# Nanobody mutations against a molybdopterin synthase sulfur carrier

A leucine just ahead of the terminal Ser-Gly-Gly marks this site on the molybdopterin synthase sulfur carrier subunit from Neoptera. Beside that tail lies a largely hydrophobic patch of strands and loops.

Target sequence: MSCGDTEKKKINIRILFFAKSRELAGLDEASFGLESSSITSLDLLGKISAAYNLEAIKTTIILAINQSYCNISEEEQLHLKEGDEIAIIPPLSGG

Starting nanobody (VHH): QVQLQESGGGLVQPGSSLRLSCAASGFTFEDVYMHWVRQAPGKGPEWVSSISDDGSTINYATSVKGRFSISRDNPSKTLYLQMNSLRPEDSAVYYCAAGYMIFSVRFLMEGGYRGQGTQVTVSS

Backbone model:
Amino acid sequence: MSCGDTEKKKINIRILFFAKSRELAGLDEASFGLESSSITSLDLLGKISAAYNLEAIKTTIILAINQSYCNISEEEQLHLKEGDEIAIIPPLSGG
Amino acid sequence: QVQLQESGGGLVQPGSSLRLSCAASGFTFEDVYMHWVRQAPGKGPEWVSSISDDGSTINYATSVKGRFSISRDNPSKTLYLQMNSLRPEDSAVYYCAAGYMIFSVRFLMEGGYRGQGTQVTVSS
């Protein structure tokens, strides 16, 4: 990182919705813009939940980045890249 | 409660066939992807195969492709793994797992829904 390149890089990520999160969001997937490629998982979940009507289930969601679990943290920064996949995974529902 | 119960394992000779079953209950089986994962003693878990909710998309690990066949019967809420031409290196505990998509093996074993496993032992 050069001295003159401290500005956060804008990126677009791909969000995937399943089951209840798809029902609430009204979408199977979305492109979502972030003002910075560096963000905590807690902030990321908050932004997605507010944008896609997921507040009611936010605390039950499992977040996965590129098909790997993401621990929810307000301290550790994620370093996302353009096109990263973010899966919004609710618990399995009974039938 | 979500339940997954594997069966059909056993002790067989190299070259034999076995058919594993996984009975599912407590969730809408036809809405999810199903997976087989195996774990040999002293090794990390290894993804084996996945099948989409309607059965239209099927994937296999390179180590089993051409020998194993995954299938599902949604009316009976049952997942199957037909294992042909078994080798000693196929010996493992086999787990079925459920999710909404193809997930990493770590996700399936730690955070997903999986059964208790069925032992397959291939020995001469």

All structures were computer models, and effects on binding were predicted from them rather than measured. Numbering is sequential along each chain, not an antibody scheme.

Initially, the binder's Val2, Phe27, Tyr100 and Tyr113 surrounded target Leu92, while CDR1 Thr28 formed a backbone hydrogen bond with target Ser93. CDR3 also covered the neighbouring patch, including target Phe18, Gln67, Tyr69 and Ile89.

## 1. F27I/Y113M

Phe27 in CDR1 and Tyr113 in CDR3 both rested against target Leu92. Introduced into the binder, F27I/Y113M compromised predicted affinity, and the starting design remained the current lead. No reliable pose emerged. The leucine may prefer aromatic neighbours, but the two effects were inseparable.

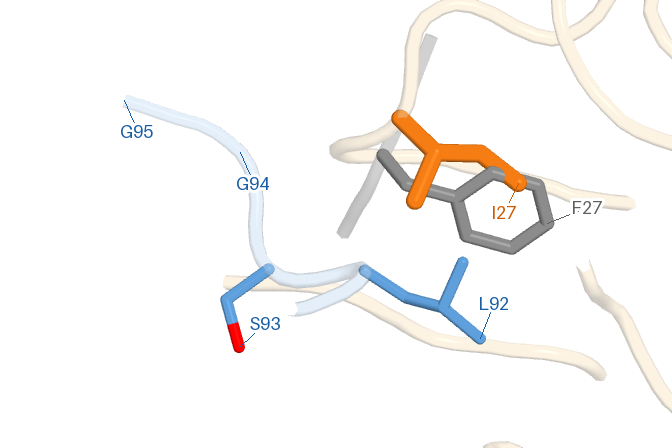
F27I beside target Leu92 and Ser93, with the old side chain gray, the new one orange and target residues blue. In every panel, a dashed line is a polar contact in that particular model; only those that persist from model to model count as bonds in the text.

## 2. G26P/Y100F

CDR1 Gly26 grazed the target's tail, while CDR3 Tyr100 contacted target Phe18, Ala19, Pro90 and Leu92. The models indicated that if G26P/Y100F were made, binding would probably weaken. The variant could not be placed confidently. Either proline's backbone restriction or the missing tyrosine hydroxyl could have been responsible.

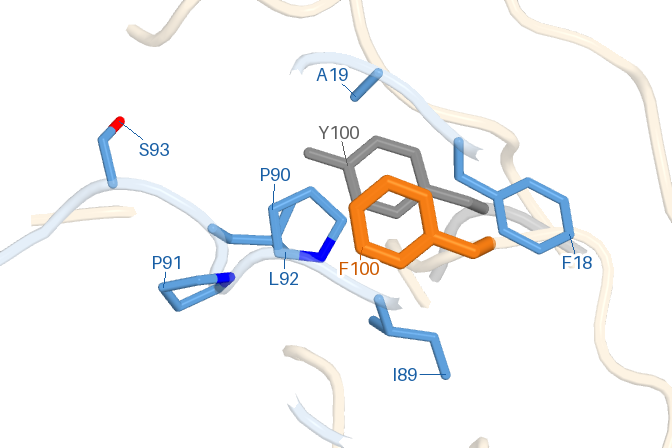
Y100F near target Phe18, Ala19, Pro90 and Leu92.

## 3. E110Y/G112I

Neither Glu110 nor Gly112 in CDR3 touched the target consistently. Once E110Y/G112I was made, the predicted interaction was undermined. With no dependable pose, contacts could not explain the loss.

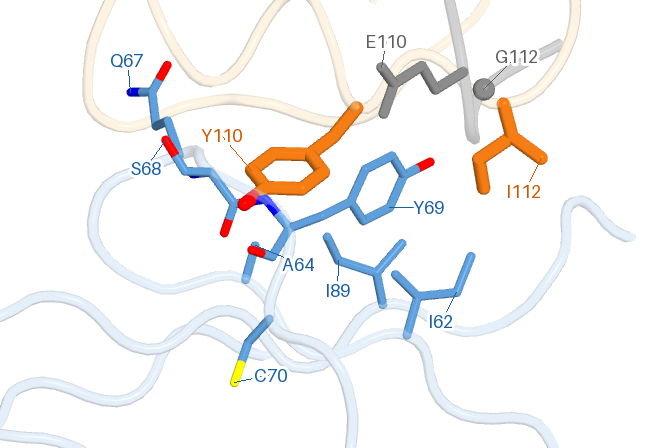
E110Y/G112I laid onto the earlier design's pose, near target Ile62, Gln67 and Tyr69.

## 4. Y100A/Y113W

Binder Tyr100 bridged target Phe18 and the tail, and binder Tyr113 flanked target Leu92. Under Y100A/Y113W, modelled binding was worse. The pose was uncertain. Alanine probably left a gap where the ring had been, though the bulkier tryptophan may also have fitted poorly.

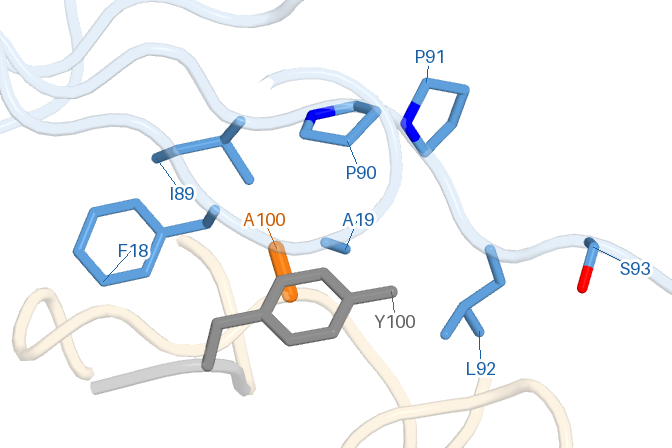
Y100A near target Phe18, Pro90 and Leu92.

## 5. G99S/S104G

In CDR3, Gly99 had no stable target contact, whereas Ser104 hydrogen-bonded to the backbone of target Gln67. With G99S/S104G, the binder was predicted to outperform the current lead, and both mutations were carried forward.

Neither new residue held a steady contact, but binder Phe27 gained one with target Ser93. Glycine's flexibility may have let the loop settle more favourably despite the lost hydrogen bonds, or Ser99 may have supported it internally.

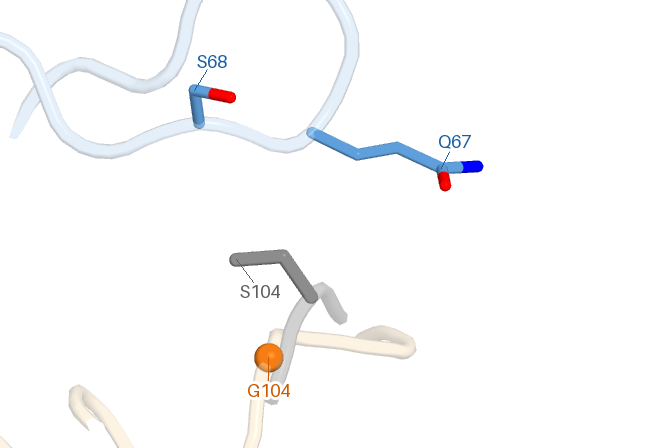
S104G beside target Gln67 and Ser68.

## 6. F103L/F107Y

CDR3 Phe103 now lay against target Ala64, Gln67 and Ile89, and binder Phe107 against target Tyr69. Introducing F103L/F107Y greatly improved predicted affinity, making this design the current lead.

Leu103 kept the Gln67 contact and Tyr107 stayed on Tyr69. Binder Arg106 also began packing against that target tyrosine and hydrogen-bonding to its backbone. The smaller leucine plausibly eased the loop's fit, while the added hydroxyl may have suited a partly exposed position.

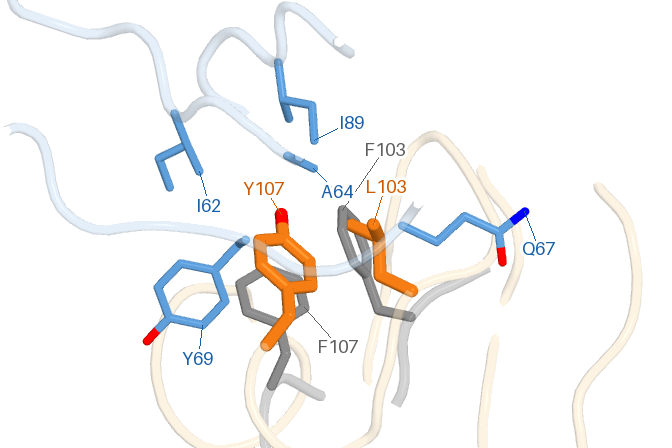
F103L/F107Y near target Ala64, Gln67, Tyr69 and Ile89.

## 7. V32M/M101W

CDR1 Val32 brushed target Leu92, and CDR3 Met101 sat on target Phe18 and Ala87. Were V32M/M101W made, binding would be expected to suffer severely. No convincing pose was found. Both side chains grew, so crowding at either position was a plausible cause.

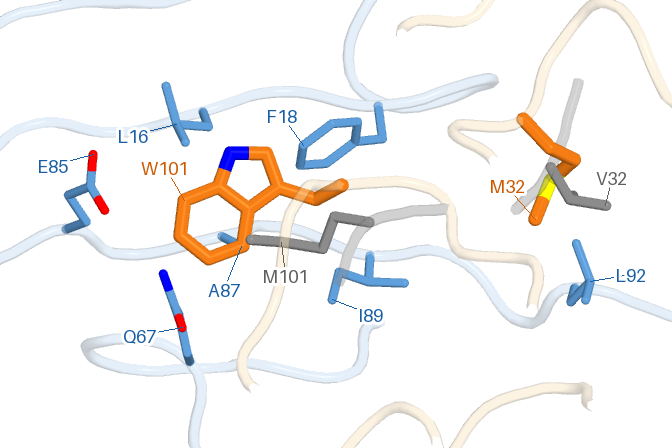
V32M/M101W near target Phe18, Ala87 and Leu92.

## 8. L103F/G111S

In CDR3, Leu103 contacted target Gln67, and Gly111 skimmed target Ile62 and Tyr69. Once L103F/G111S was made, the computed interaction was badly undermined.

Phe103 regained target Ala64 and Ile89, but binder Arg106 lost its hold on target Tyr69, and Ser111 made no lasting contact. Together with design 6, this suggested that leucine fitted better even though phenylalanine touched more, although serine could have shared the blame.

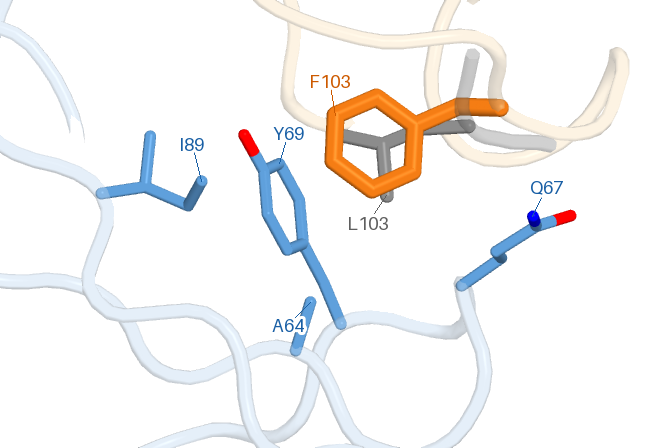
L103F beside target Ala64, Gln67, Tyr69 and Ile89.

## 9. M101V/I102N

Binder Met101 contacted target Phe18 and Ala87, while its neighbour Ile102 only grazed target Gln67. Under M101V/I102N, predicted binding was worse.

Val101 kept Phe18 but exchanged Ala87 for target Ile89, Asn102 remained peripheral, and binder Leu103 gained target Ala64. Short, branched valine may have lacked methionine's reach across the strands, though asparagine's effect was not isolated.

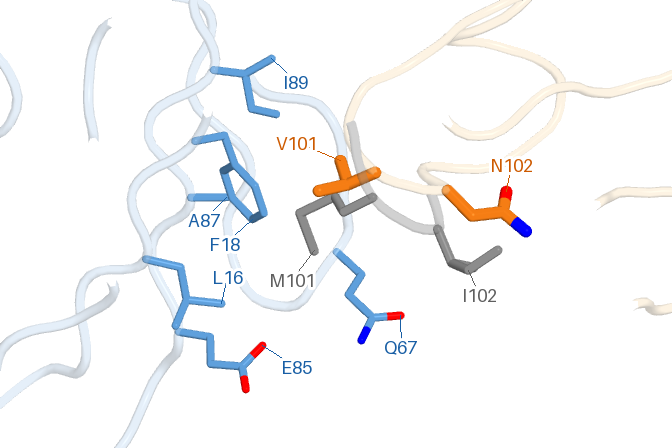
M101V/I102N near target Phe18, Gln67, Ala87 and Ile89.

## 10. T28D/R106P

CDR1 Thr28 hydrogen-bonded to the backbones of target Ser93 and Gly95, and CDR3 Arg106 engaged target Tyr69. Assessed with T28D/R106P, the binder outperformed the current lead in the predictions and replaced it.

Asp28 kept both bonds and added packing against target Gly94, while Pro106 scarcely reached Tyr69. The arginine contacts therefore appeared dispensable. A closer fit to the tail or a stiffer CDR3 may have outweighed their loss.

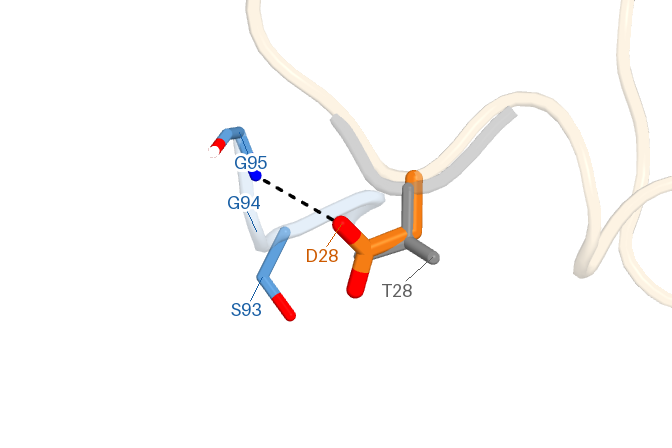
T28D beside target Ser93, Gly94 and Gly95.

## 11. D28P/Y100W

Binder Asp28 held the tail's tip, and binder Tyr100 now supplemented its packing with a hydrogen bond to the backbone of target Pro91. Introducing D28P/Y100W sharply compromised predicted affinity.

Pro28 lost the tail bonds, consistent with proline's lack of a backbone NH. Trp100 bonded to target Pro90 instead of Pro91, framework Val2 shifted from target Leu92 to Ser93, and binder Tyr107 lost target Ile62. The tail appeared to have slipped out of register.

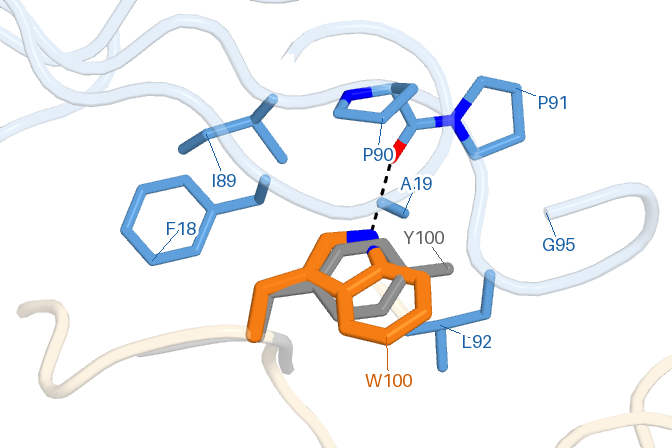
Y100W near target Phe18, Pro90, Pro91 and Leu92.

## 12. I102E/Y113W

Binder Ile102 lightly touched target Gln67, while binder Tyr113 both packed against target Leu92 and hydrogen-bonded to its backbone. If I102E/Y113W were made, the models suggested, binding would be far weaker. No trustworthy pose resulted. Tryptophan may have been too large, echoing design 4, or the new charge may have been unwelcome.

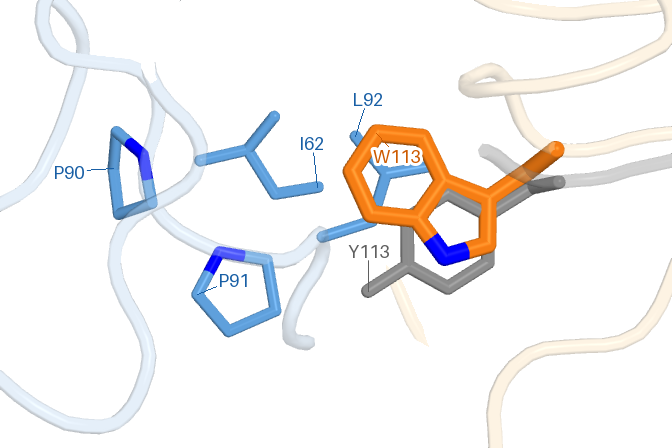
Y113W near target Ile62, Pro91 and Leu92.

## 13. G26T/Y113V

Binder Gly26 brushed target Gly94 and Gly95, and binder Tyr113 held target Leu92. Once G26T/Y113V was made, the modelled interaction weakened.

Thr26 gained a backbone hydrogen bond with Gly94, but binder Asp28 lost its tail contacts. Val113 still touched Leu92, without the hydrogen bond. The new bond apparently could not repay those losses.

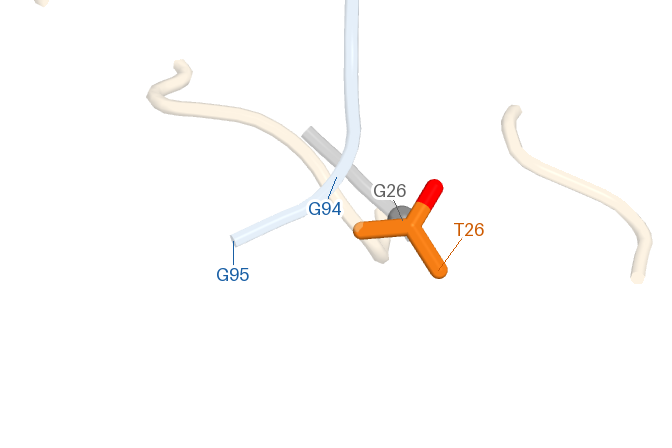
G26T beside target Gly94 and Gly95.

## 14. Y100R/Y113R

Binder Tyr100 and Tyr113 each contacted target Leu92 and bonded to the tail's backbone. Under Y100R/Y113R, predicted binding was far worse. The binder's placement was unresolved. Flexible, charged arginines were probably poor substitutes for rings on this hydrophobic surface.

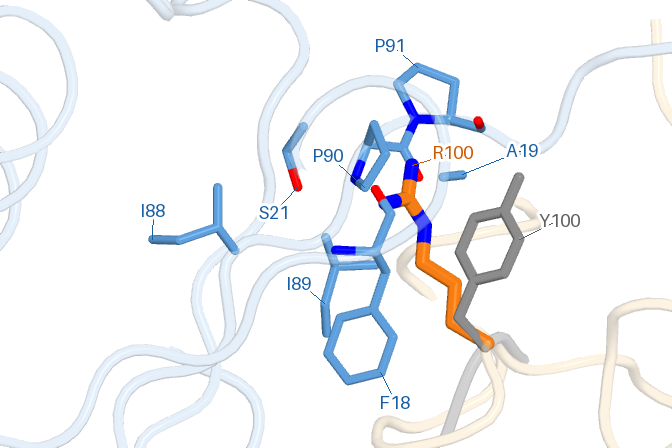
Y100R laid onto the earlier design's pose, near target Phe18, Ala19 and Pro90.

## 15. P106H/G111I

CDR3 Pro106 grazed target Tyr69, as did binder Gly111, which also skimmed target Ile62. Assessed with P106H/G111I, the binder was predicted to perform like the current lead, which was retained.

Ile111 packed against Tyr69, His106 made no steady contact, and binder Tyr107 lost Ile62. Gain and loss may have cancelled.

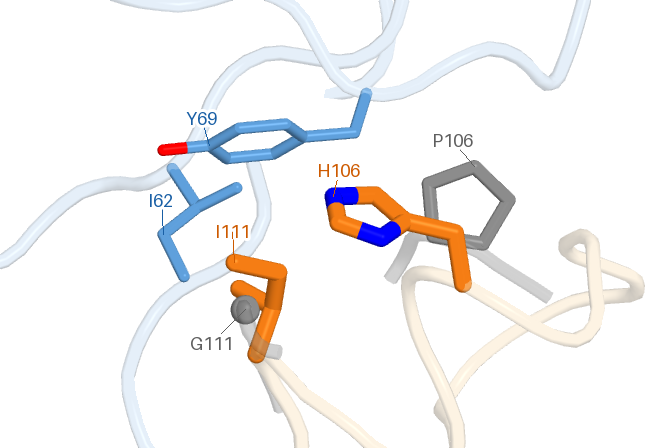
P106H/G111I near target Ile62 and Tyr69.

## 16. P106A/Y113T

Binder Pro106 lay at the fringe of target Tyr69, and binder Tyr113 gripped target Leu92. Introduced into the binder, P106A/Y113T gave much lower predicted affinity.

Ala106 had no stable contact, and Thr113 touched Leu92 without hydrogen-bonding. Binder Met101 gained target Ile89, but binder Asp28 released the tail. As in design 13, a short residue at 113 accompanied that release, suggesting that tyrosine helped position the tail for CDR1.

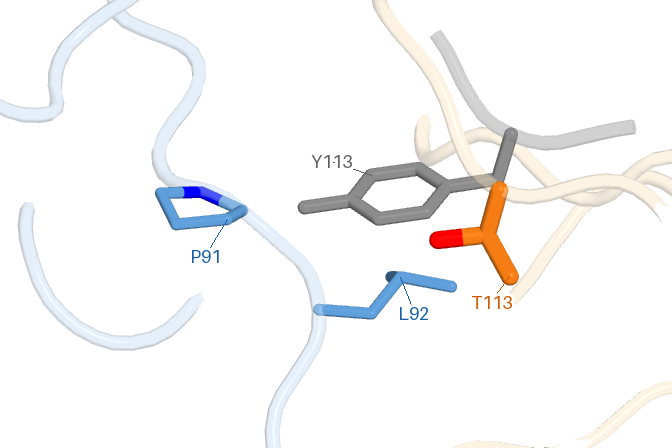
Y113T beside target Pro91 and Leu92.

## What the target wants from a binder

Design 10 was the best overall, carrying T28D/G99S/F103L/S104G/R106P/F107Y. Its predicted binding was far better than the starting nanobody's, with moderate confidence in the modelled interface.

Final sequence: QVQLQESGGGLVQPGSSLRLSCAASGFDFEDVYMHWVRQAPGKGPEWVSSISDDGSTINYATSVKGRFSISRDNPSKTLYLQMNSLRPEDSAVYYCAASYMILGVPYLMEGGYRGQGTQVTVSS

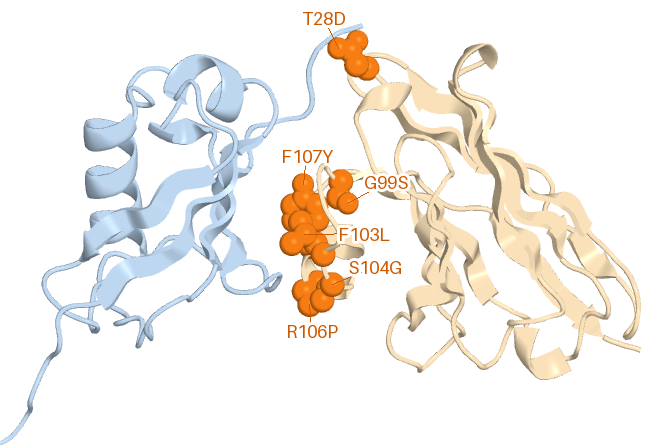
The final complex, with the target pale blue, the binder pale orange and side chains that differ from the start as orange spheres.

The predictions favoured enclosing target Leu92 with binder Val2, Phe27, Tyr100 and Tyr113, the tyrosines supplying both aromatic packing and hydrogen bonds to the tail's backbone. Binder Asp28 secured the tip, as threonine also had. Across the adjacent patch, they favoured medium-sized aliphatic side chains, binder Met101 on target Phe18 and Ala87 and binder Leu103 on target Gln67 and Ile89, with the ring of binder Tyr107 against target Ile62 and Tyr69. Binder positions 104 and 106 could give up their hydrogen bonds.

Because mutations came in pairs, individual preferences remained inferences. Within that limit, the predictions argued against replacing binder Tyr100 or Tyr113, placing large aromatics at 101 or 103, or altering CDR1 in ways that cost its backbone pairing with the tail.